# A minibinder against a Croceivirga radicis AIG2-like protein

The starting design was a 79-residue minibinder that met its target with three strands and neighboring loops. The target was the gamma-glutamylcyclotransferase AIG2-like domain-containing protein from Croceivirga radicis, possibly just one domain of it.

Target sequence: MHLVFSYGTLQQTTIQLDLYGTTLEGITDQLKDYELLNNVVYGKYPAVRKALNQVVKGTVFNLTTQQLQITDQYEGEAYKRKMLQLNSGIKAWVYIEN

Starting binder sequence: MSKEENEKILMERLKNLGLSKEEKEKGKEAIRKVVEKVSKIPKDSTEQTVYVVKVSPDVRLKFVFQGRNVVSLKKIIRP

Folding the sequences together gives this model.
Amino acid sequence: MHLVFSYGTLQQTTIQLDLYGTTLEGITDQLKDYELLNNVVYGKYPAVRKALNQVVKGTVFNLTTQQLQITDQYEGEAYKRKMLQLNSGIKAWVYIEN
Amino acid sequence: MSKEENEKILMERLKNLGLSKEEKEKGKEAIRKVVEKVSKIPKDSTEQTVYVVKVSPDVRLKFVFQGRNVVSLKKIIRP
């Protein structure tokens, strides 16, 4: 199973239903030393970038390997996955601007 | 289903999704790639497989197969 921290549209239950056919249980968490920048990917979608002493609020989901593959395909080449430690101490995949 | 049969079904369904011209062209290429992948699944498989392909910044196509049989092709709009 794979932990994924989302700060974007994956948090929407409609997107979860579209992608996975089910809603997901999520746990709120924070990514320290990053800031959220809106409208920086294709002029419309967000990304996170390093910024000391700032935090990005988001949600951690536990994905199957198949769900992770679907999520990579959904996010597309504009993003890449990086394993980062969250404020809770949890290590999770985070989609970073590519 | 054969590779050719799957391609024919998916091409027809693609026409009905309300895609732009550029998205349709990307969709046709996605269909060809997905059908090729599905052709390698064992003939008697009942496993469900899912493929999601970006056709524009806002739009994805979601393909669902059971074994080699097309179940659905749907448009997903990234909000």

However believable they seem, all structures and binding effects described here were computed, not measured.

On the binder's first strand, Val50 and Val52 lay against a target helix carrying Ile70, Gln73 and Tyr74. Binder Lys54, Pro57 and Asp58 met the target loop around Tyr42 and Lys44, while Arg60 and Lys62 on the second strand hydrogen-bonded to the target's backbone. Near the binder's C-terminus, Ile76 rested against target Asp18, Arg78 against target Tyr45 and Tyr74, and Pro79 against target Thr9 and Ile15. Each round tested a swap on the running best, initially this design.

## The C-terminal loop and the scaffold behind the interface

Round 1 made the swap R78K in the binder's C-terminal loop and gave a better predicted binder. Lysine kept what arginine had: a backbone hydrogen bond to target Tyr45, packing against Tyr45 and Tyr74, and a salt bridge with Glu75. Both residues carry a positive charge on a long hydrocarbon stem, and the unchanged contacts did not explain the gain. This variant became the running best.

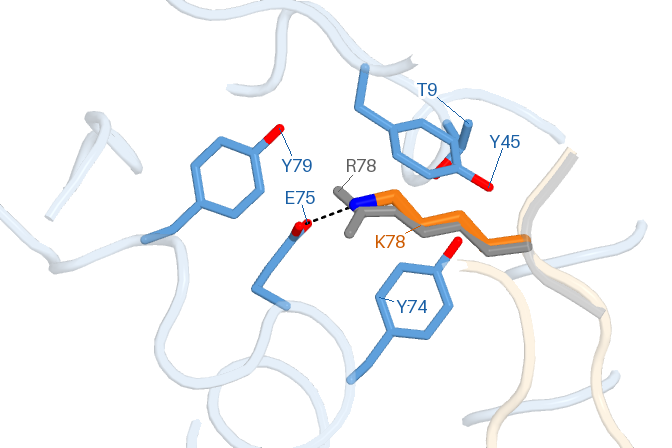
The R78K swap, with the old side chain in gray, the new one in orange, and target Thr9, Tyr45, Tyr74, Glu75 and Tyr79 in blue. Dashes in these pictures mark polar contacts in a single prediction; the discussion ignores those that don't recur across predictions.

In round 2, L17F left predicted binding about the same. Neither leucine nor the larger, aromatic phenylalanine made lasting contact with the target from this binder loop, and the swap was not kept.

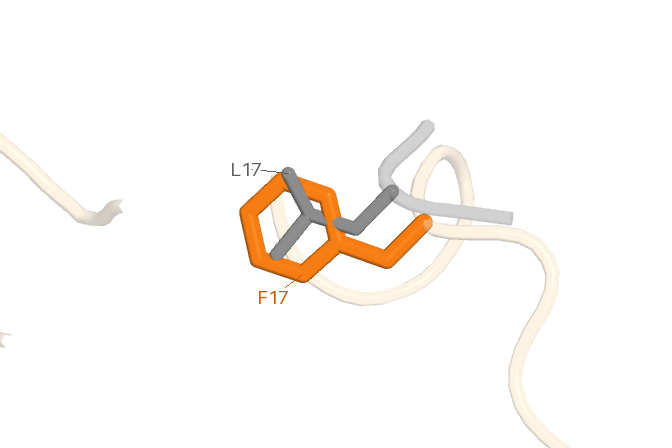
The L17F swap, with no target residue near enough to show.

Round 3 tried K78N, and the variant was predicted to bind far more weakly. Asparagine still lay against target Tyr45 and Tyr74 and formed a hydrogen bond to Tyr74, but the backbone bond to Tyr45 and the salt bridge with Glu75 were gone. Binder Lys54 also lost its salt bridge to target Glu77. A short, neutral side chain probably could not replace lysine's reach and charge.

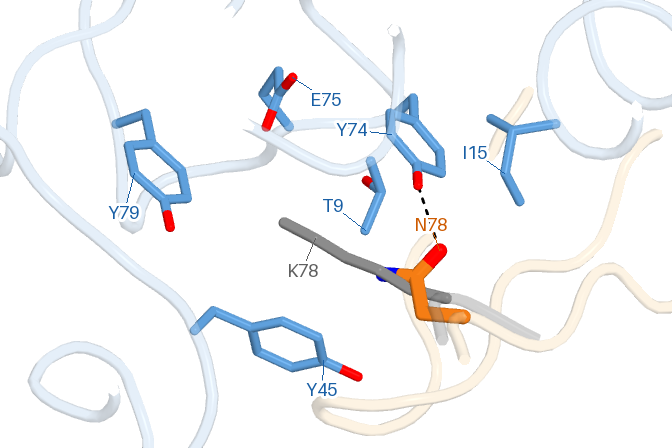
The K78N swap beside target Tyr45, Tyr74 and Glu75.

K78M, in round 4, produced a poorer predicted binder. Methionine preserved the backbone bond to target Tyr45 and the packing against both tyrosines, but had no charge to offer Glu75. Added contacts elsewhere, from binder Val52 to target Tyr74 and binder Pro79 to target Gln12, did not compensate. Because methionine resembles lysine in shape, this suggested that the charge itself mattered, and Lys78 stayed.

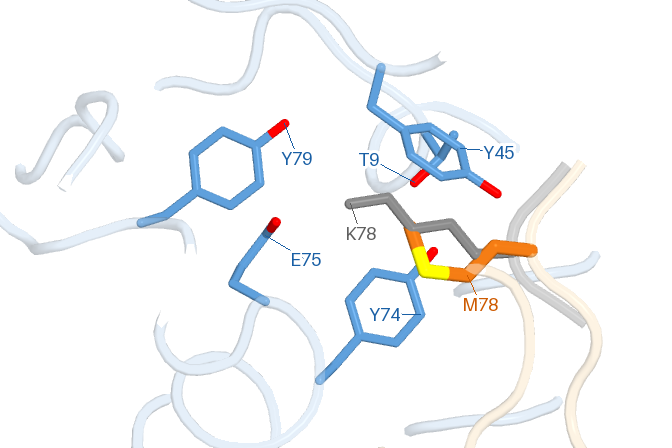
The K78M swap with target Tyr45, Tyr74 and Glu75.

Round 5 introduced E29K in the binder's second helix, with essentially no change in expected binding strength. The swap reversed a charge, but neither side chain engaged the target consistently. The running best kept Glu29.

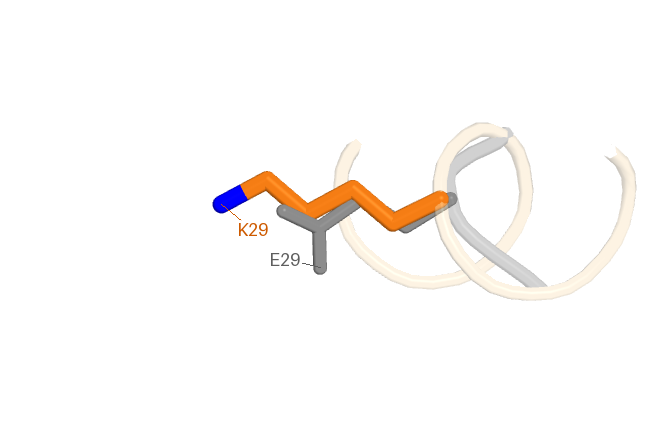
The E29K swap, with no target residue in drawing range.

## The strands and their surroundings

With I76K on the third strand, round 6 gave a design expected to be a much weaker binder. Isoleucine had rested against target Asp18, whereas the lysine variant could not be placed reliably on the target. A positive charge near an aspartate might look attractive, but target Ile15, Leu19 and Tyr74 were also nearby, and that largely hydrophobic setting may have suited isoleucine better.

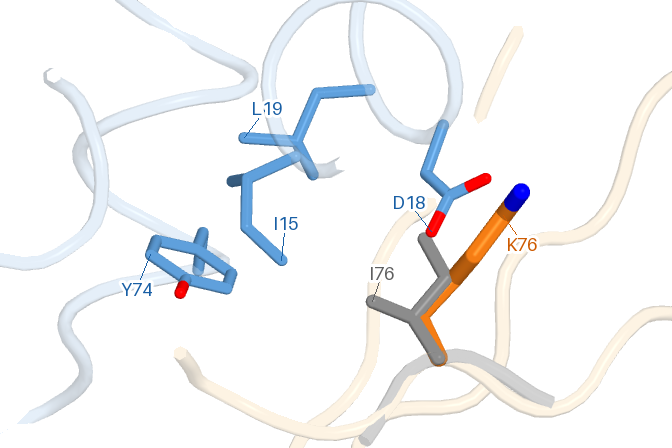
The I76K variant laid onto the earlier design's pose, with target Ile15, Asp18, Leu19 and Tyr74.

After I31V in round 7, the design was predicted to bind about as tightly as before. This second-helix position had no persistent target contact with either residue. Binder Val52 picked up contact with target Tyr74, but that contact came and went among variants. The swap was not carried forward.

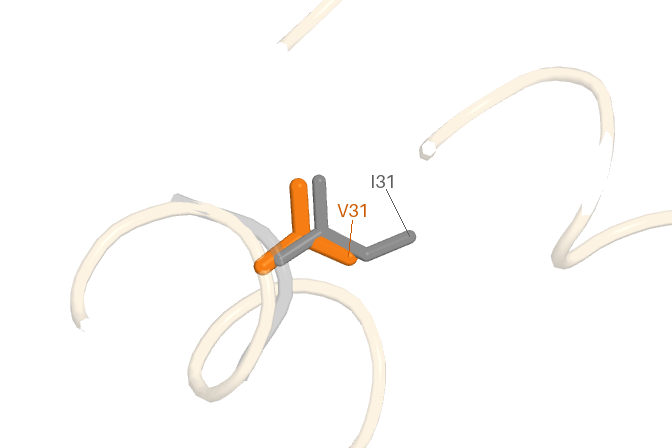
The I31V swap, with no target residue close enough to appear.

Round 8 placed V52M on the first strand and yielded a far poorer predicted binder. Valine had both touched target Gln73 and made a backbone hydrogen bond to it. Methionine still touched Gln73 and reached target Leu19, but the hydrogen bond disappeared. The longer side chain may have nudged the strand out of bonding position.

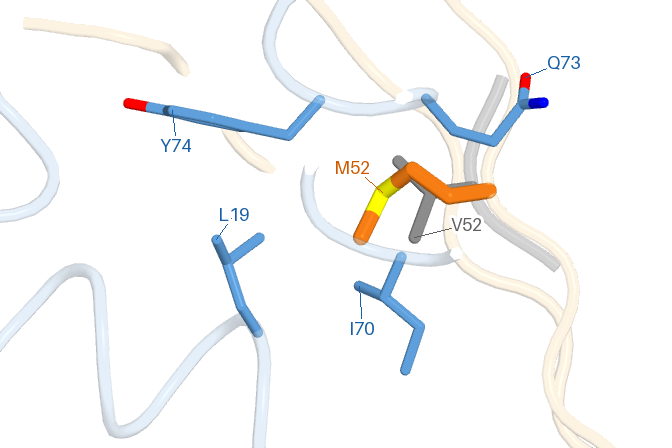
The V52M swap among target Leu19, Ile70, Gln73 and Tyr74.

The I77W variant of round 9 was predicted to bind more weakly. On the third strand, isoleucine had only grazed target Ile15, and tryptophan merely brushed Ile15 and Lys44. The large ring found no substantial packing, though such faint contacts did not explain the loss. Ile77 was retained.

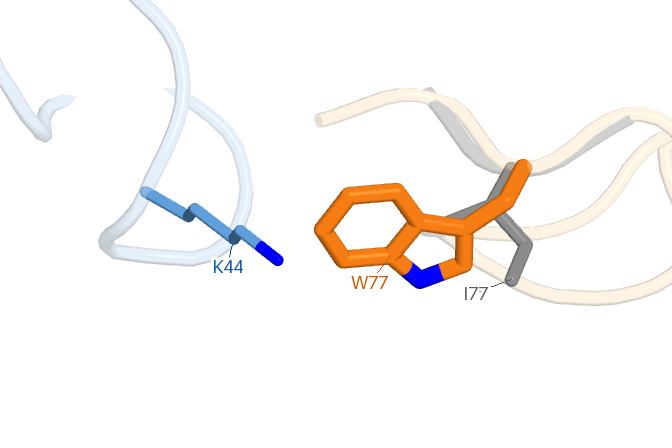
The I77W swap near target Lys44.

Round 10 changed the binder's terminal residue with P79I, and a much weaker binder was expected. Proline had sat against target Thr9 and Ile15, while isoleucine made only glancing contact with Thr9, Gln12, Thr14 and Tyr45. New packing between binder Ile76 and target Leu19 did not make up for this. Proline's ring restricts the backbone and may have held the chain end in place.

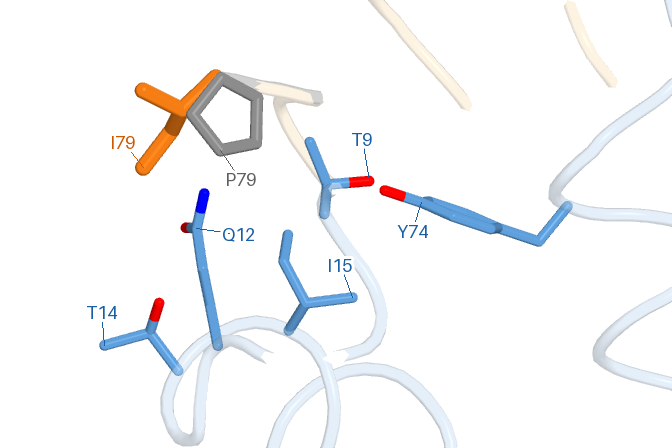
The P79I swap with target Thr9, Gln12, Thr14, Ile15 and Tyr74.

In round 11, I76M made the design a far poorer predicted binder. Methionine kept isoleucine's contact with target Asp18 and added Leu19, but binder Lys62 lost its hydrogen bond to the Leu19 backbone. Together with I76K, this suggested that hydrophobicity alone was insufficient, and that compact, branched isoleucine fitted better than a long, flexible chain.

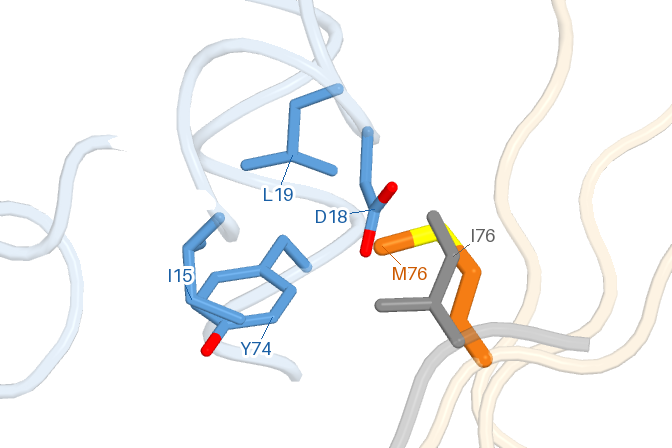
The I76M swap beside target Ile15, Asp18, Leu19 and Tyr74.

V52S followed in round 12 and was predicted to bind much more weakly. Valine had held against target Gln73, but the serine variant gave no trustworthy arrangement from which to read contacts. Serine is small, polar and less inclined to form strands. With methionine also disfavored, the site appeared to need valine's modest, branched hydrophobic bulk.

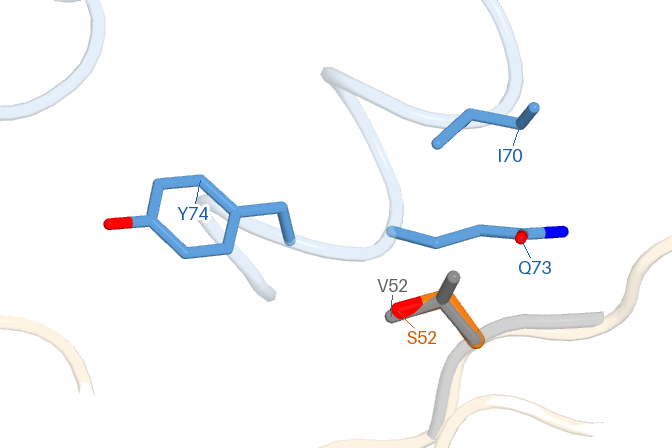
The V52S variant overlaid on the earlier design's pose, with target Ile70, Gln73 and Tyr74.

Round 13 tested P79M, which was expected to be a far weaker binder. Proline's packing against target Thr9 and Ile15 gave way to slight contact with Thr9, Gln12 and Tyr45, although binder Val52 and Asp58 gained packing against target Tyr74 and Lys44, respectively. Neither branched nor flexible hydrophobic residues had replaced proline, which again pointed to its ring. The running best still carried only R78K.

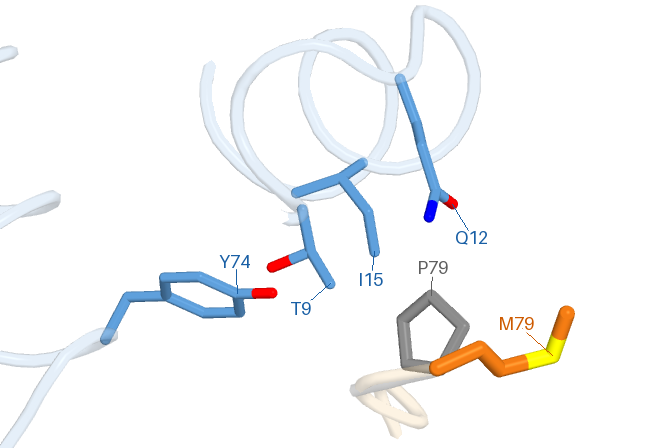
The P79M swap near target Thr9, Gln12, Ile15 and Tyr74.

## Facing target Tyr42, Tyr45 and the nearby glutamates

Round 14 brought K54Q to the first strand, and the design was predicted to bind far more tightly. Lysine had made a hydrogen bond to target Tyr42 and a salt bridge with Glu77, and glutamine kept only the hydrogen bond. The contacts alone therefore did not explain the gain. One possibility was that a neutral amide served Tyr42 without the cost of stripping water from a charge, a cost that salt bridges do not always repay. K54Q joined R78K in the running best.

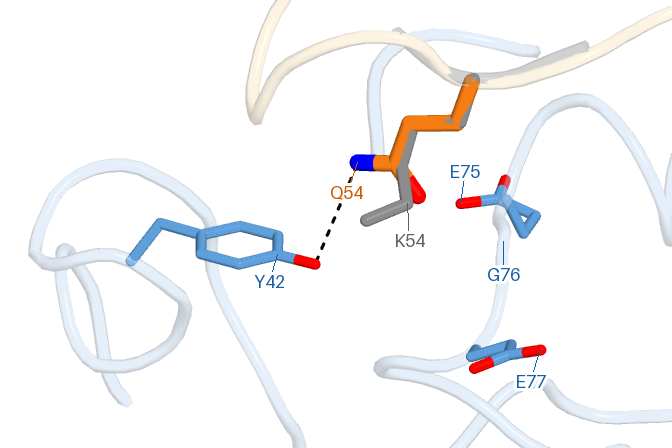
The K54Q swap with target Tyr42, Glu75, Gly76 and Glu77.

On that new background, K78Y in round 15 gave a much poorer predicted binder. Tyrosine retained the backbone bond to target Tyr45 and the packing against Tyr45 and Tyr74. However, it lost a contact that lysine now made with target Thr9, and the salt bridge to Glu75 became a hydrogen bond. New bonds from binder Gln54 and Arg60 to the backbone of target Glu77 and Glu75, respectively, did not offset this. As with asparagine and methionine, missing charge was a likely cause, perhaps compounded by the ring's bulk.

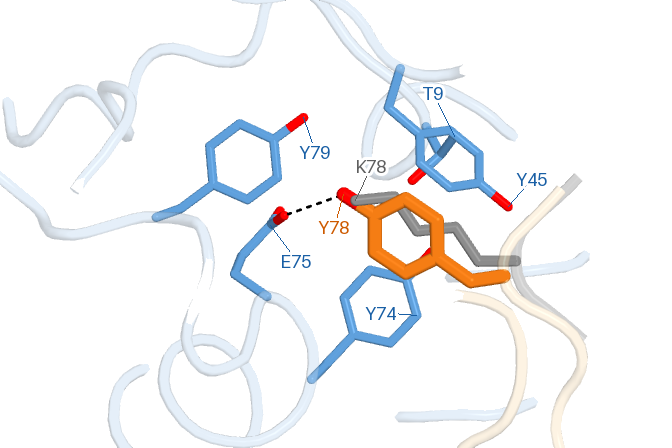
The K78Y swap among target Thr9, Tyr45, Tyr74, Glu75 and Tyr79.

## The second strand at target Asp18 and Leu19

In round 16, the K62P variant was predicted to bind far more weakly. Lysine had hydrogen-bonded to the backbone of target Asp18 and Leu19, and with proline no dependable binding arrangement emerged. Proline cannot donate those bonds, and its lack of a backbone amide hydrogen may also have disturbed the binder's sheet.

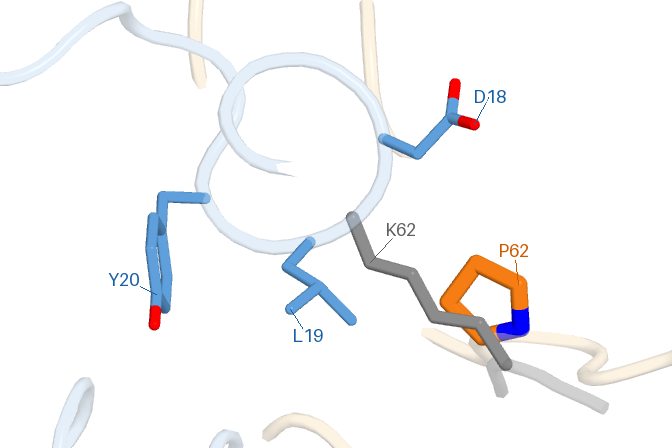
The K62P variant placed on the earlier design's pose, with target Asp18, Leu19 and Tyr20.

Round 17 substituted methionine, K62M, and the result was expected to be a much weaker binder. The new side chain leaned against target Leu19, but lysine's bonds to the target backbone were lost. Since strands readily accommodate methionine, the missing polar tip seemed the likelier cause here than a damaged fold.

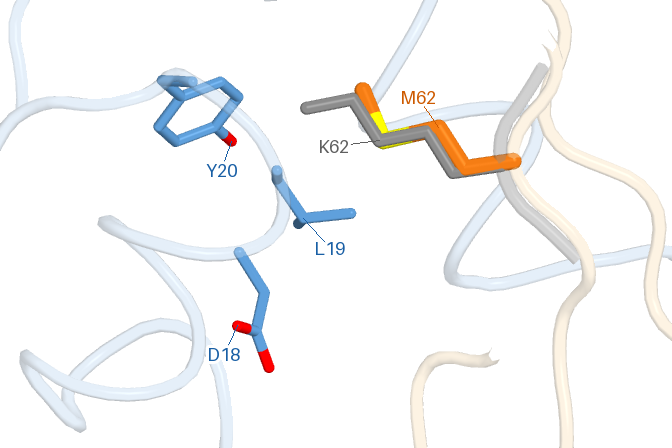
The K62M swap beside target Asp18, Leu19 and Tyr20.

K62E, in round 18, was also a far poorer predicted binder. Glutamate only skimmed target Asp18 and Leu19, without lysine's hydrogen bonds. Backbone carbonyl oxygens carry partial negative charge and favor a donor, which proline, methionine and glutamate side chains all lack. That shared gap plausibly accounted for these results, and Lys62 remained.

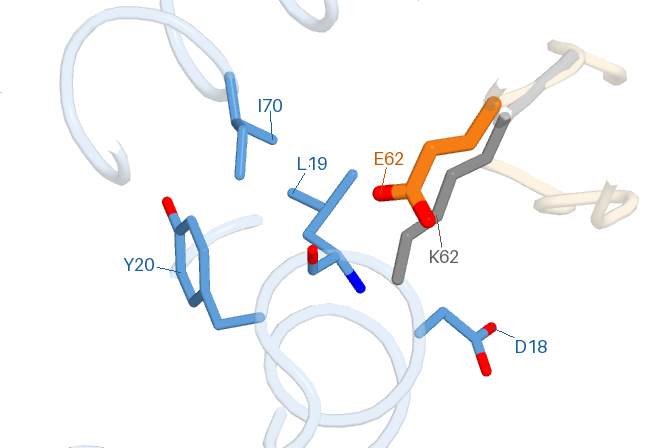
The K62E swap with target Asp18, Leu19, Tyr20 and Ile70.

## The interface as a whole

The best design overall carried K54Q and R78K. It was predicted to bind far more tightly than the starting design, and its interface was modelled with confidence.

Final binder sequence: MSKEENEKILMERLKNLGLSKEEKEKGKEAIRKVVEKVSKIPKDSTEQTVYVVQVSPDVRLKFVFQGRNVVSLKKIIKP

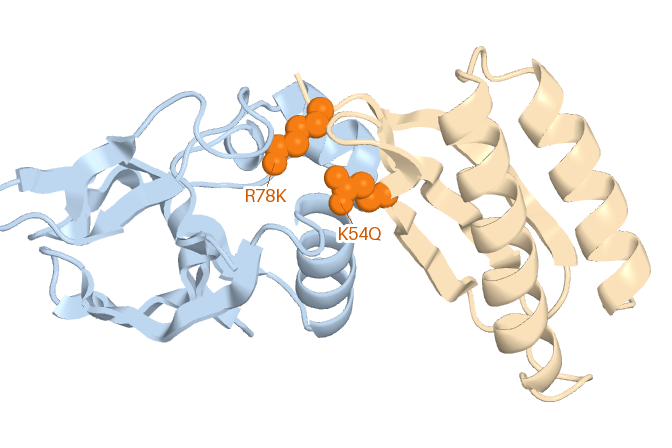
The whole final complex, with the target in pale blue, the binder in pale orange, and side chains that differ from the start as orange spheres.

The predictions favored lysine at binder position 78, lying along target Tyr45 and Tyr74 and pairing with Glu75, and lysine at 62, donating hydrogen bonds to the backbone of target Asp18 and Leu19. At binder position 54, facing target Tyr42, they preferred neutral glutamine to lysine. Compact nonpolar side chains suited the packing sites: binder Val52 against target Gln73 and Tyr74, binder Ile76 against target Asp18, and binder Pro79 against target Thr9 and Ile15. Binder Val50, Pro57, Asp58 and Arg60 also formed part of the interface but were never varied.

The predictions argued against removing the positive charge at binder positions 62 or 78, putting longer or polar side chains at 52 or 76, placing tryptophan at 77, or replacing the terminal proline. Swaps away from the interface made little difference, and extra packing did not make up for a lost hydrogen bond involving the backbone.